# Side-chain recognition on the surface of TniQ

A tyrosine sits on one helix of the TniQ protein from Paraburkholderia, with hydrophobic side chains on one side and polar and basic ones on the other. This mixed surface is the site for a 75-residue minibinder, which is altered here one change at a time. All structures and binding outcomes come from computational prediction, and none was measured in the laboratory.

Target sequence: MLSVACSPLREGATLSPLRFPILTLDERQLTPALGYVFDIRWLMPGESIISILWKFARANGLPGHVLVHLMGVDVDPYEGVEPMRDIIDVRRVRRMLRLPAKVLHASLLDAGLHGRYHPVLRYCRQCAGRGYHSVTYQMFSEYRCPAHGRALETRCRHCGGETPYILNANLVESPYRCAWCRTLYSYGYPPSLSTKPVMRKAHRTAISRRFYDRISGSFGLSNDDHEGCLGGRPTRSRSLSS

Starting binder sequence: MTKEIFLELAEYMRIAFIDDGEYGDEAFKELGEAMEKYLSKEEQFKFFNFMFEQAFFEGNLYLSPEEYYELYEEE

In silico complex, binder last:
């Protein structure tokens, strides 16, 4: 499946999920010309790279170690890589997934956030059940889901485990699930079986508002597009209370 | 917002989505500058939310600015 930005995907029928990748597992041969599918309608504003990869892997039947290699040719799939703009091979990911650059940049943590984001995966149970994880859920300033109002969680409700926020095979192979016990993060809520989010308009609007608030601080400073999404670049007038 | 302002903003946003390179980055910068120049904060969000709903939920990435305006006026 070619780039959403340039592709007439609206004419294309969505094929049955692809069976396991071809016998040749050379990651350098994983291109849209081999029939991989991606559709920007699967995503919502602010969707994190891990959430994008979970959907891409499911739609294409790809194992986690293959997906981690998309992040960079030198990445050990079991150690993984931090999902940060200055660490990920962004050009490789954009080329291989055919994502618009703005979507990919928004899905990653900005380099200016070193030491200012949670090192373990944080989630909203209800978002996880609807196939969504936001990059903002990893920020220290965010403690509630903007759509559902519940506190963001780090522990699996079944086993109590926390998962490092590192793009390794273990995390990538655990779509919306605890990497340790495999229990769905939506525990107690029926999960959506769709690759695209199924949320009410009010929830989508709240997510869009939060994403807009995140990026709007950078509009007056768009010359630094390496940090072009809001990612840790507060407005001039942001002041700590005290 | 006026039709003329909407068409300008929609064109910047369209280019930013279409062009993955430096022209797209420059269009995104121009979008931000124009929005700060012409729109209140609430108008900025209304425009963004509309365009995000078109791009993601509706799958309408490649409409002309005029086509977007017709949809925008209907809401």
């Amino acid at each position: 499946m070619l780039s959403v930005a340039c592709s007439p995907l609206r004419e294309g029928a969505t094929l049955s999920p692809l069976r396991f990748p071809i016998l040749t597992l050379d990651e350098r041969q994983l291109t849209p010309a081999l029939g991989y599918v991606f559709d920007i309608r699967w995503l919502m504003p602010g969707e994190s790279i891990i959430s994008i990869l979970w959907k891409f892997a499911r739609a294409n039947g790809l194992p986690g170690h293959v997906l981690v290699h998309l992040m960079g040719v030198d990445v050990d799939p079991y150690e993984g890589v931090e999902p940060m703009r200055d660490i990920i091979d962004v050009r490789r990911v954009r080329r291989m997934l055919r994502l618009p650059a703005k979507v990919l940049h928004a899905s990653l943590l900005d380099a200016g956030l070193h030491g200012r984001y949670h090192p373990v995966l944080r989630y909203c149970r209800q978002c996880a059940g609807r196939g969504y994880h936001s990059v903002t859920y990893q920020m220290f300033s965010e403690y509630r889901c903007p759509a559902h109002g519940r506190a963001l969680e780090t522990r699996c409700r079944h086993c109590g485990g926390e998962t490092p926020y590192i793009l390794n095979a273990n995390l990538v192979e655990s779509p919306y699930r605890c990497a340790w016990c495999r229990t769905l993060y939506s525990y107690g809520y029926p999960p959506s079986l769709s690759t695209k989010p199924v949320m009410r308009k009010a929830h989508r609007t709240a997510i869009s508002r939060r994403f807009y608030d995140r990026i709007s601080g950078s509009f007056g400073l768009s010359n630094d597009d390496h940090e072009g999404c809001l990612g840790g670049r507060p407005t001039r007038s942001r002041s700590l209370s005290s | 917002m006026t039709k003329e302002i909407f068409l300008e903003l929609a064109e910047y946003m369209r280019i930013a989505f279409i062009d993955d390179g430096e022209y797209g980055d420059e269009a995104f910068k121009e979008l931000g500058e124009a929005m700060e120049k012409y729109l209140s904060k609430e108008e900025q969000f209304k425009f963004f939310n509309f365009m995000f709903e078109q791009a993601f939920f509706e799958g309408n990435l490649y409409l002309s600015p005029e086509e977007y305006y017709e949809l925008y006026e209907e809401e």

The tyrosine is the target's Y212. In the starting model, the binder's third helix lies against it and its neighbours, while the second helix reaches the target's K102 and F219. Each candidate is built on the best design so far and compared with it.

## The third helix, from T205 to Y212 of the target

The first candidate carries N49→Y, replacing a third-helix asparagine that only grazes the target's T205 and S208. The change is predicted to impair binding severely, and the model finds no reliable placement for the binder. A rigid aromatic ring may be too bulky beside these small polar residues.

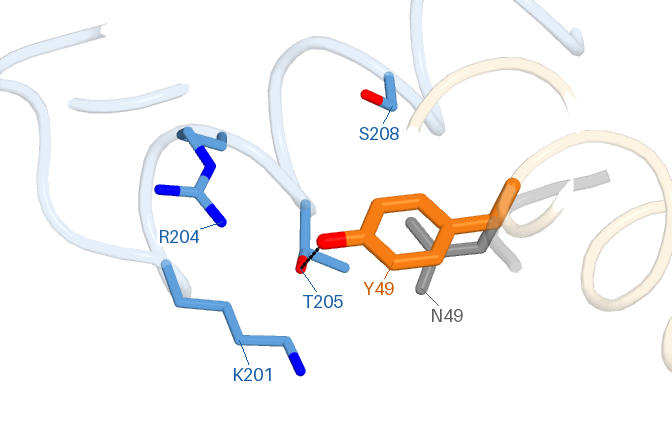
N49→Y near the target's K201, R204, T205 and S208, with the old side chain in gray, the new one in orange and target residues in blue. Throughout, dashed lines are the polar contacts of just the one model drawn; the text goes by what most predictions agree on, which may be fewer bonds.

Earlier in the same helix, E42→M replaces a glutamate that forms a salt bridge with the target's R209. Predicted binding suffers greatly, and the pose becomes uncertain. Methionine is similar in length but uncharged, so the lost ion pair is the likely cause.

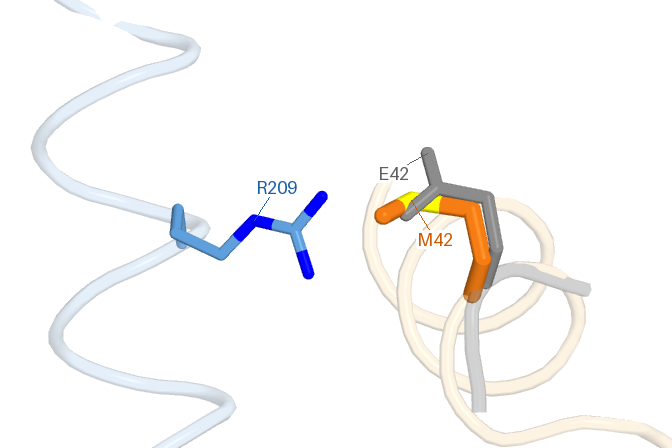
E42→M, overlaid on the earlier pose, beside the target's R209.

The binder's F48 rests against the target's Y212 and I215, and F48→I exchanges its ring for a branched aliphatic group. This is predicted to impair binding heavily, with no dependable complex emerging. Hydrophobicity alone seems insufficient: isoleucine has less reach and no flat face to offer.

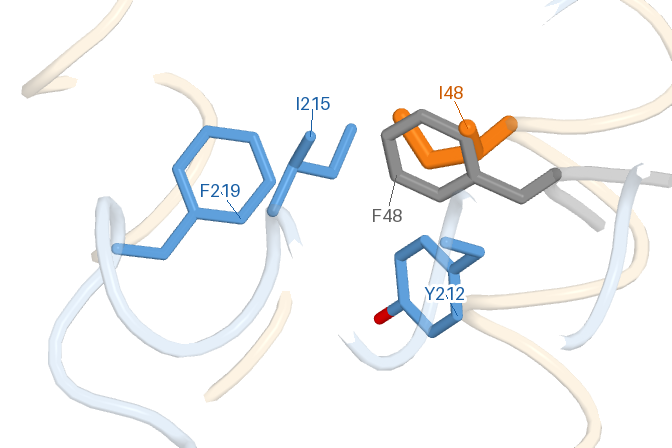
F48→I with the target's Y212, I215 and F219.

F45→N alters a binder phenylalanine that spans the target's T205, S208, R209 and Y212. A large loss of binding is predicted, and the binder again lacks a convincing position. A short amide probably cannot cover the stretch of helix that the ring covers.

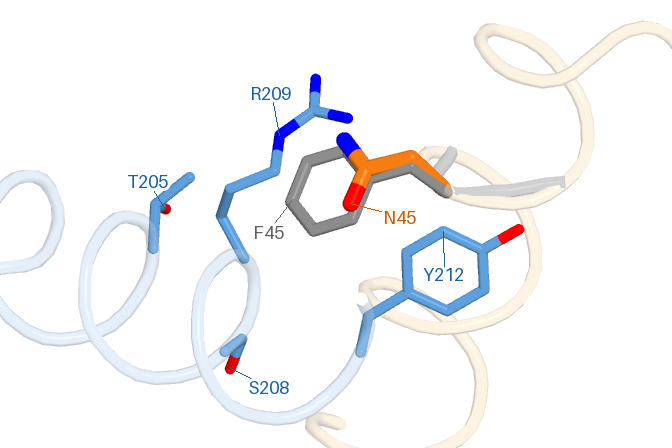
F45→N, overlaid on the earlier pose, with the target's T205, S208, R209 and Y212.

With N49→Q, the asparagine that skims the target's T205 and S208 is lengthened by one methylene. The change is predicted to improve binding. Q49 hydrogen-bonds to T205 and packs against both residues, and the pose adjusts so that the binder's F28 also meets the target's S218. The extra length appears to bring the amide within reach of its partner. This candidate becomes the best design so far.

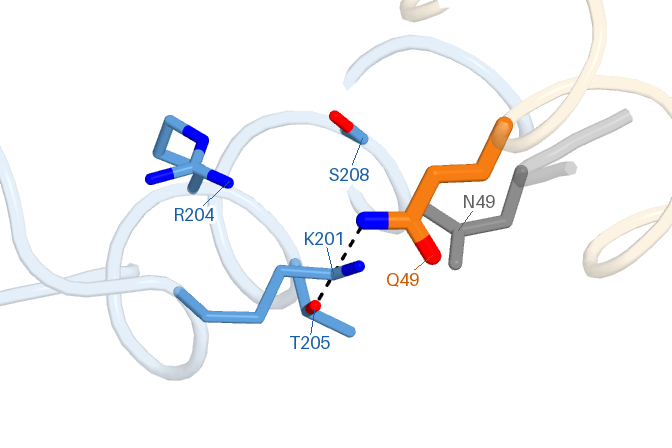
N49→Q with the target's K201, R204, T205 and S208.

## Around the edges of the site

In the binder's first helix, F17→M replaces a ring in marginal contact with the target's P100. It is predicted to impair binding. M17 makes no lasting contact, and the binder's D20 no longer packs against the target's A101. The ring may help position the loop that carries D20.

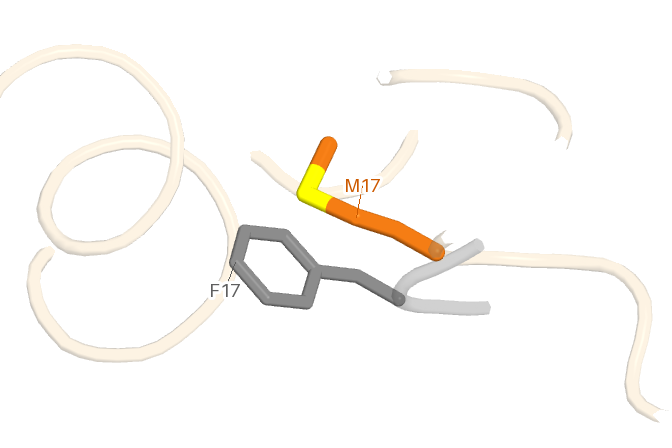
F17→M, with no target residue close enough to be drawn.

At the far end of the third helix, the binder's F57 lies against the target's K196 and R204 and forms a backbone hydrogen bond with K196. F57→E puts an acid beside these basic residues. Binding is predicted to be much weaker, and no trustworthy pose remains. Their long aliphatic stems probably serve as a packing surface, whose loss an opposite charge does not make good.

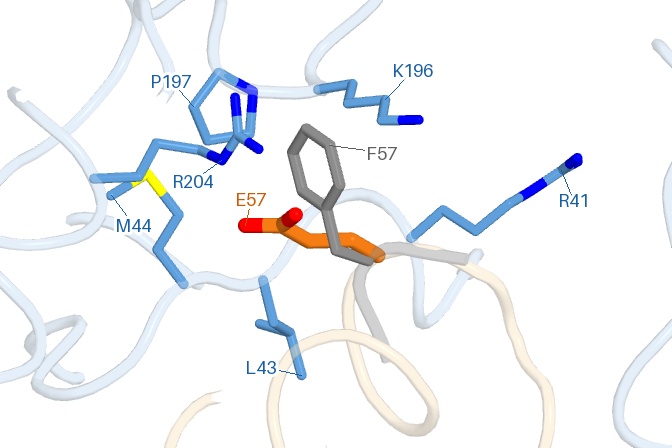
F57→E, overlaid on the earlier pose, among the target's R41, L43, M44, K196, P197 and R204.

E36→F changes a second-helix glutamate that has no persistent contact with the target. It is predicted to impair binding sharply, leaving the binder's placement unresolved. No lost contact at this position accounts for the result.

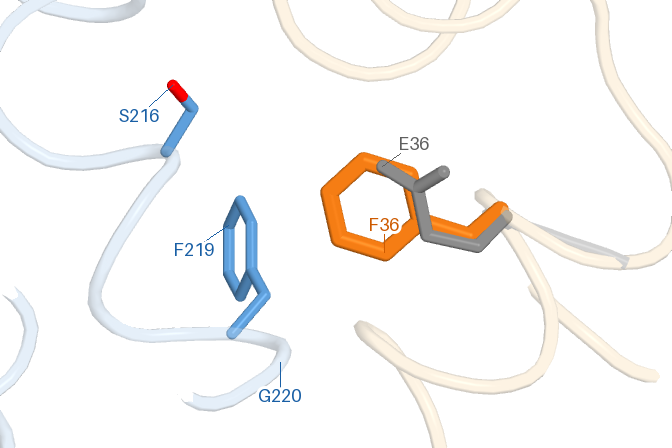
E36→F, overlaid on the earlier pose, near the target's S216, F219 and G220.

## The target's Y212 helix and the loop beyond it

F45→M puts a flexible hydrophobic chain in place of the binder ring that covers the target's T205, S208, R209 and Y212. The predicted impairment is large. The binder moves, leaving M45 only brushing the target's Y212, S216 and N223. Its F48 finds the target's F219 and L221, but the salt bridge from its D25 to the target's K102 disappears. Together with the asparagine result, this suggests that the ring holds the helix in register.

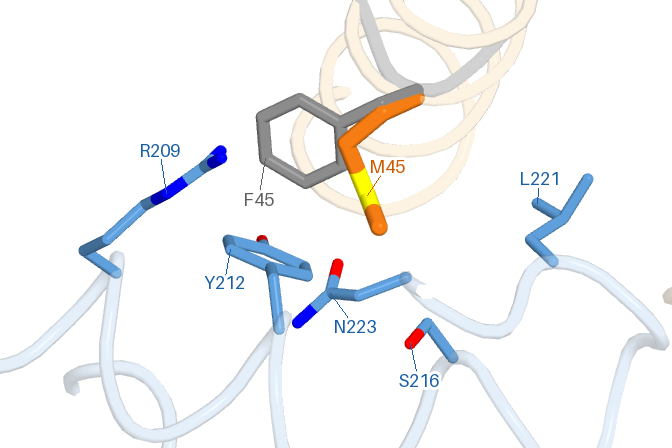
F45→M, with the old binder overlaid on the new pose, near the target's R209, Y212, S216, L221 and N223.

In the second helix, L31→M replaces a leucine that makes only glancing contact with the target's F219. The change is predicted to impair binding greatly, even though M31 now packs against F219. The contacts do not explain this, although leucine may support the binder's own fold better.

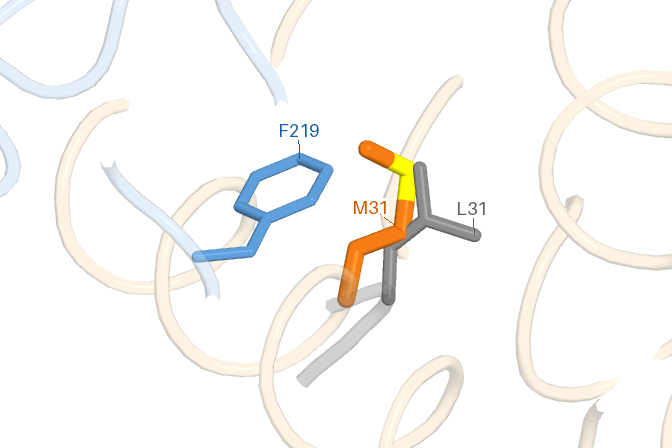
L31→M beside the target's F219.

Q49→L replaces the binder glutamine that hydrogen-bonds to the target's T205 and lies against S208. Predicted binding falls steeply. L49 scarcely reaches either residue, and packing is lost between the binder's F28 and the target's S218, and between the binder's Q44 and the target's Y212. The binder's F52 trades the target's M44 for F211. Across the residues tried, position 49 seems to favor a slender chain with enough length and a polar tip.

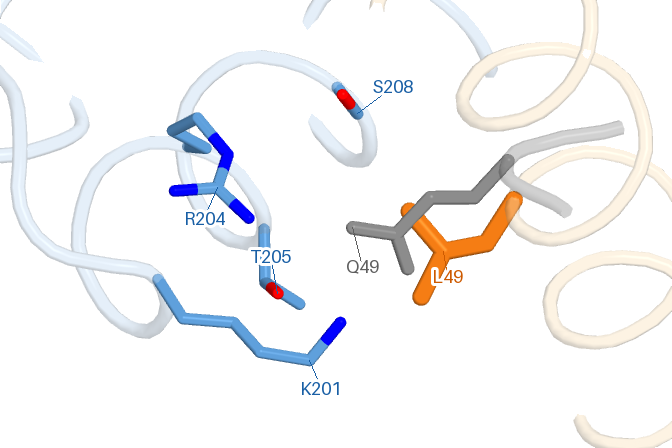
Q49→L with the target's K201, R204, T205 and S208.

## The binder's loop after the third helix

Y62→L alters a binder loop tyrosine that has no stable contact with the target. It is predicted to impair binding severely, and the model cannot settle on a pose. The interface contacts offer no explanation, though an effect on the binder's own structure is possible.

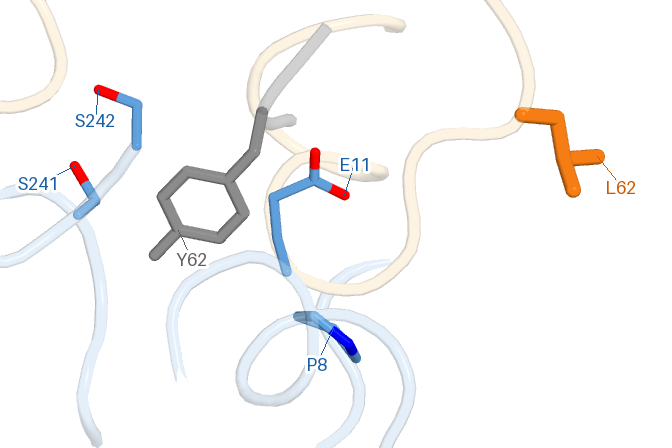
Y62→L, overlaid on the earlier pose, near the target's P8, E11, S241 and S242.

## The hydrophobic patch and its flanks

In the best design so far, the binder's F48 contacts the target's F211, Y212 and I215. F48→W enlarges the ring and is predicted to improve binding. W48 keeps those partners and extends to the target's P45 and S208, although the binder's F28 and Q44 lose their packing on the target's S218 and Y212, respectively. The broad indole plausibly fills space that phenylalanine leaves open, consistent with the predicted loss for the smaller isoleucine. W48 is carried forward alongside Q49.

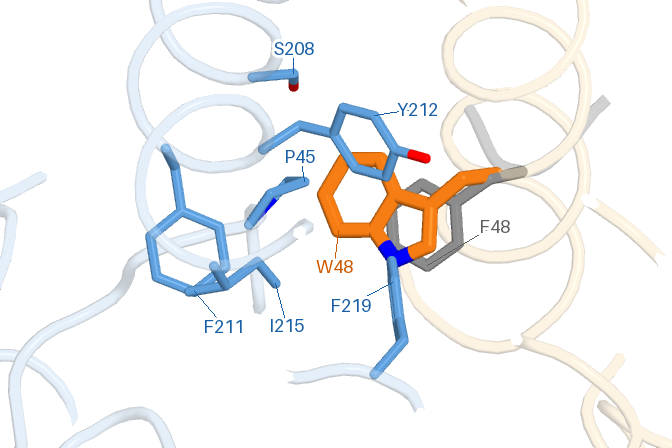
F48→W with the target's P45, S208, F211, Y212, I215 and F219.

On this new background, E36→F replaces a binder glutamate that still has no regular partner on the target. A large impairment of binding is predicted. F36 finds no partner either, and the pose shifts. The binder's M35 reaches the target's Y212, but its A16 leaves the target's K102 and its F57 loses the backbone hydrogen bond to the target's K196. The effect appears indirect, and its cause is unclear.

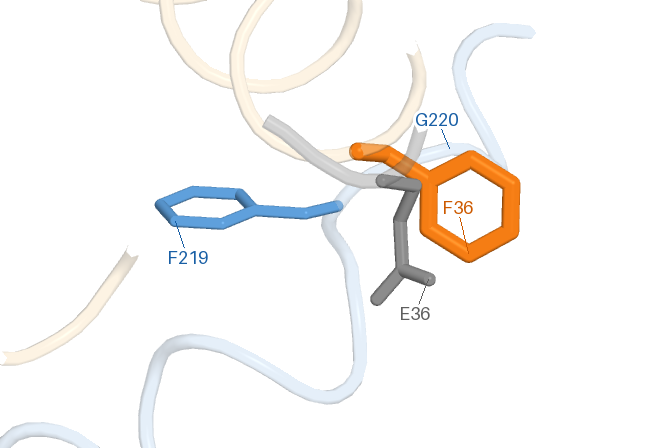
E36→F near the target's F219 and G220.

F52→Q makes a third-helix position polar where the ring lies against the target's M44 and P45. This is predicted to impair binding. Q52 keeps only P45, and in the shifted pose the binder's F56 moves onto both residues. Meanwhile, the binder's A16, D20 and Q49 lose their packing on the target's K102, R94 and S208, respectively. An amide is probably a poor match for this nonpolar loop surface.

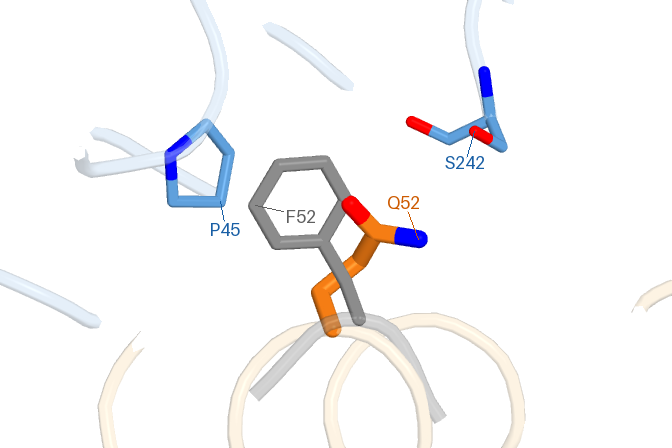
F52→Q, with the old binder overlaid on the new pose, near the target's P45 and S242.

F17→M is also applied with W48 present, where the binder's F17 still just touches the target's P100. Here it is predicted to impair binding strongly. M17 packs against the target's P100 and K102, but the binder shifts, its A16 loses K102, and its W48 withdraws from the target's P45 and S208. On both backgrounds, methionine at this position seems to unsettle contacts elsewhere, whether or not it reaches the target itself.

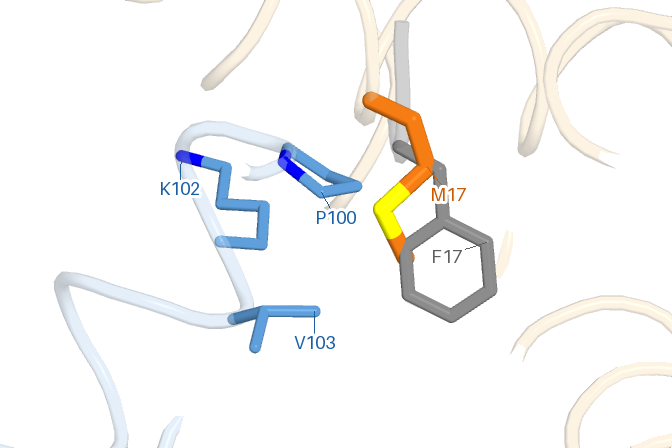
F17→M with the target's P100, K102 and V103.

## What the predictions favor at this site

The best design overall combines N49→Q and F48→W. It is predicted to bind far better than the starting design, and its interface is modelled with confidence.

Final binder sequence: MTKEIFLELAEYMRIAFIDDGEYGDEAFKELGEAMEKYLSKEEQFKFWQFMFEQAFFEGNLYLSPEEYYELYEEE

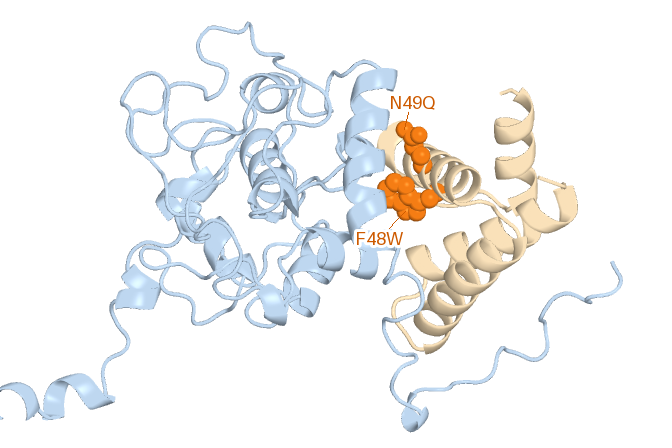
The whole final complex, with the target in pale blue, the binder in pale orange and the side chains that differ from the start as orange spheres.

The predictions favor an aromatic face along the binder's third helix. Position 45 calls for phenylalanine across the target's T205, S208, R209 and Y212, and position 48 prefers tryptophan, bridging from the target's P45 to F211, Y212 and I215. The binder's F52 covers the target's M44 and P45, and its F57 lies along the target's K196 and R204. The binder's F56, never varied, extends this face to the target's I40, L43, P100 and V103.

Polar groups border the rings. Glutamine at binder position 49 reaches the target's T205, and glutamate at 42 pairs with the target's R209. The model also pairs the binder's D20, D25 and E53 with the target's R94, K102 and R204, respectively, and hydrogen-bonds the binder's Q44 to the target's Y212, although no candidate tests these positions.

The predictions argue against smaller or polar replacements for the interface rings, against tyrosine or leucine at binder position 49, and against removing the charge at 42. They also favor keeping the binder's F17, L31, E36 and Y62, where every change tried is predicted to impair binding even though these residues have little or no contact with TniQ.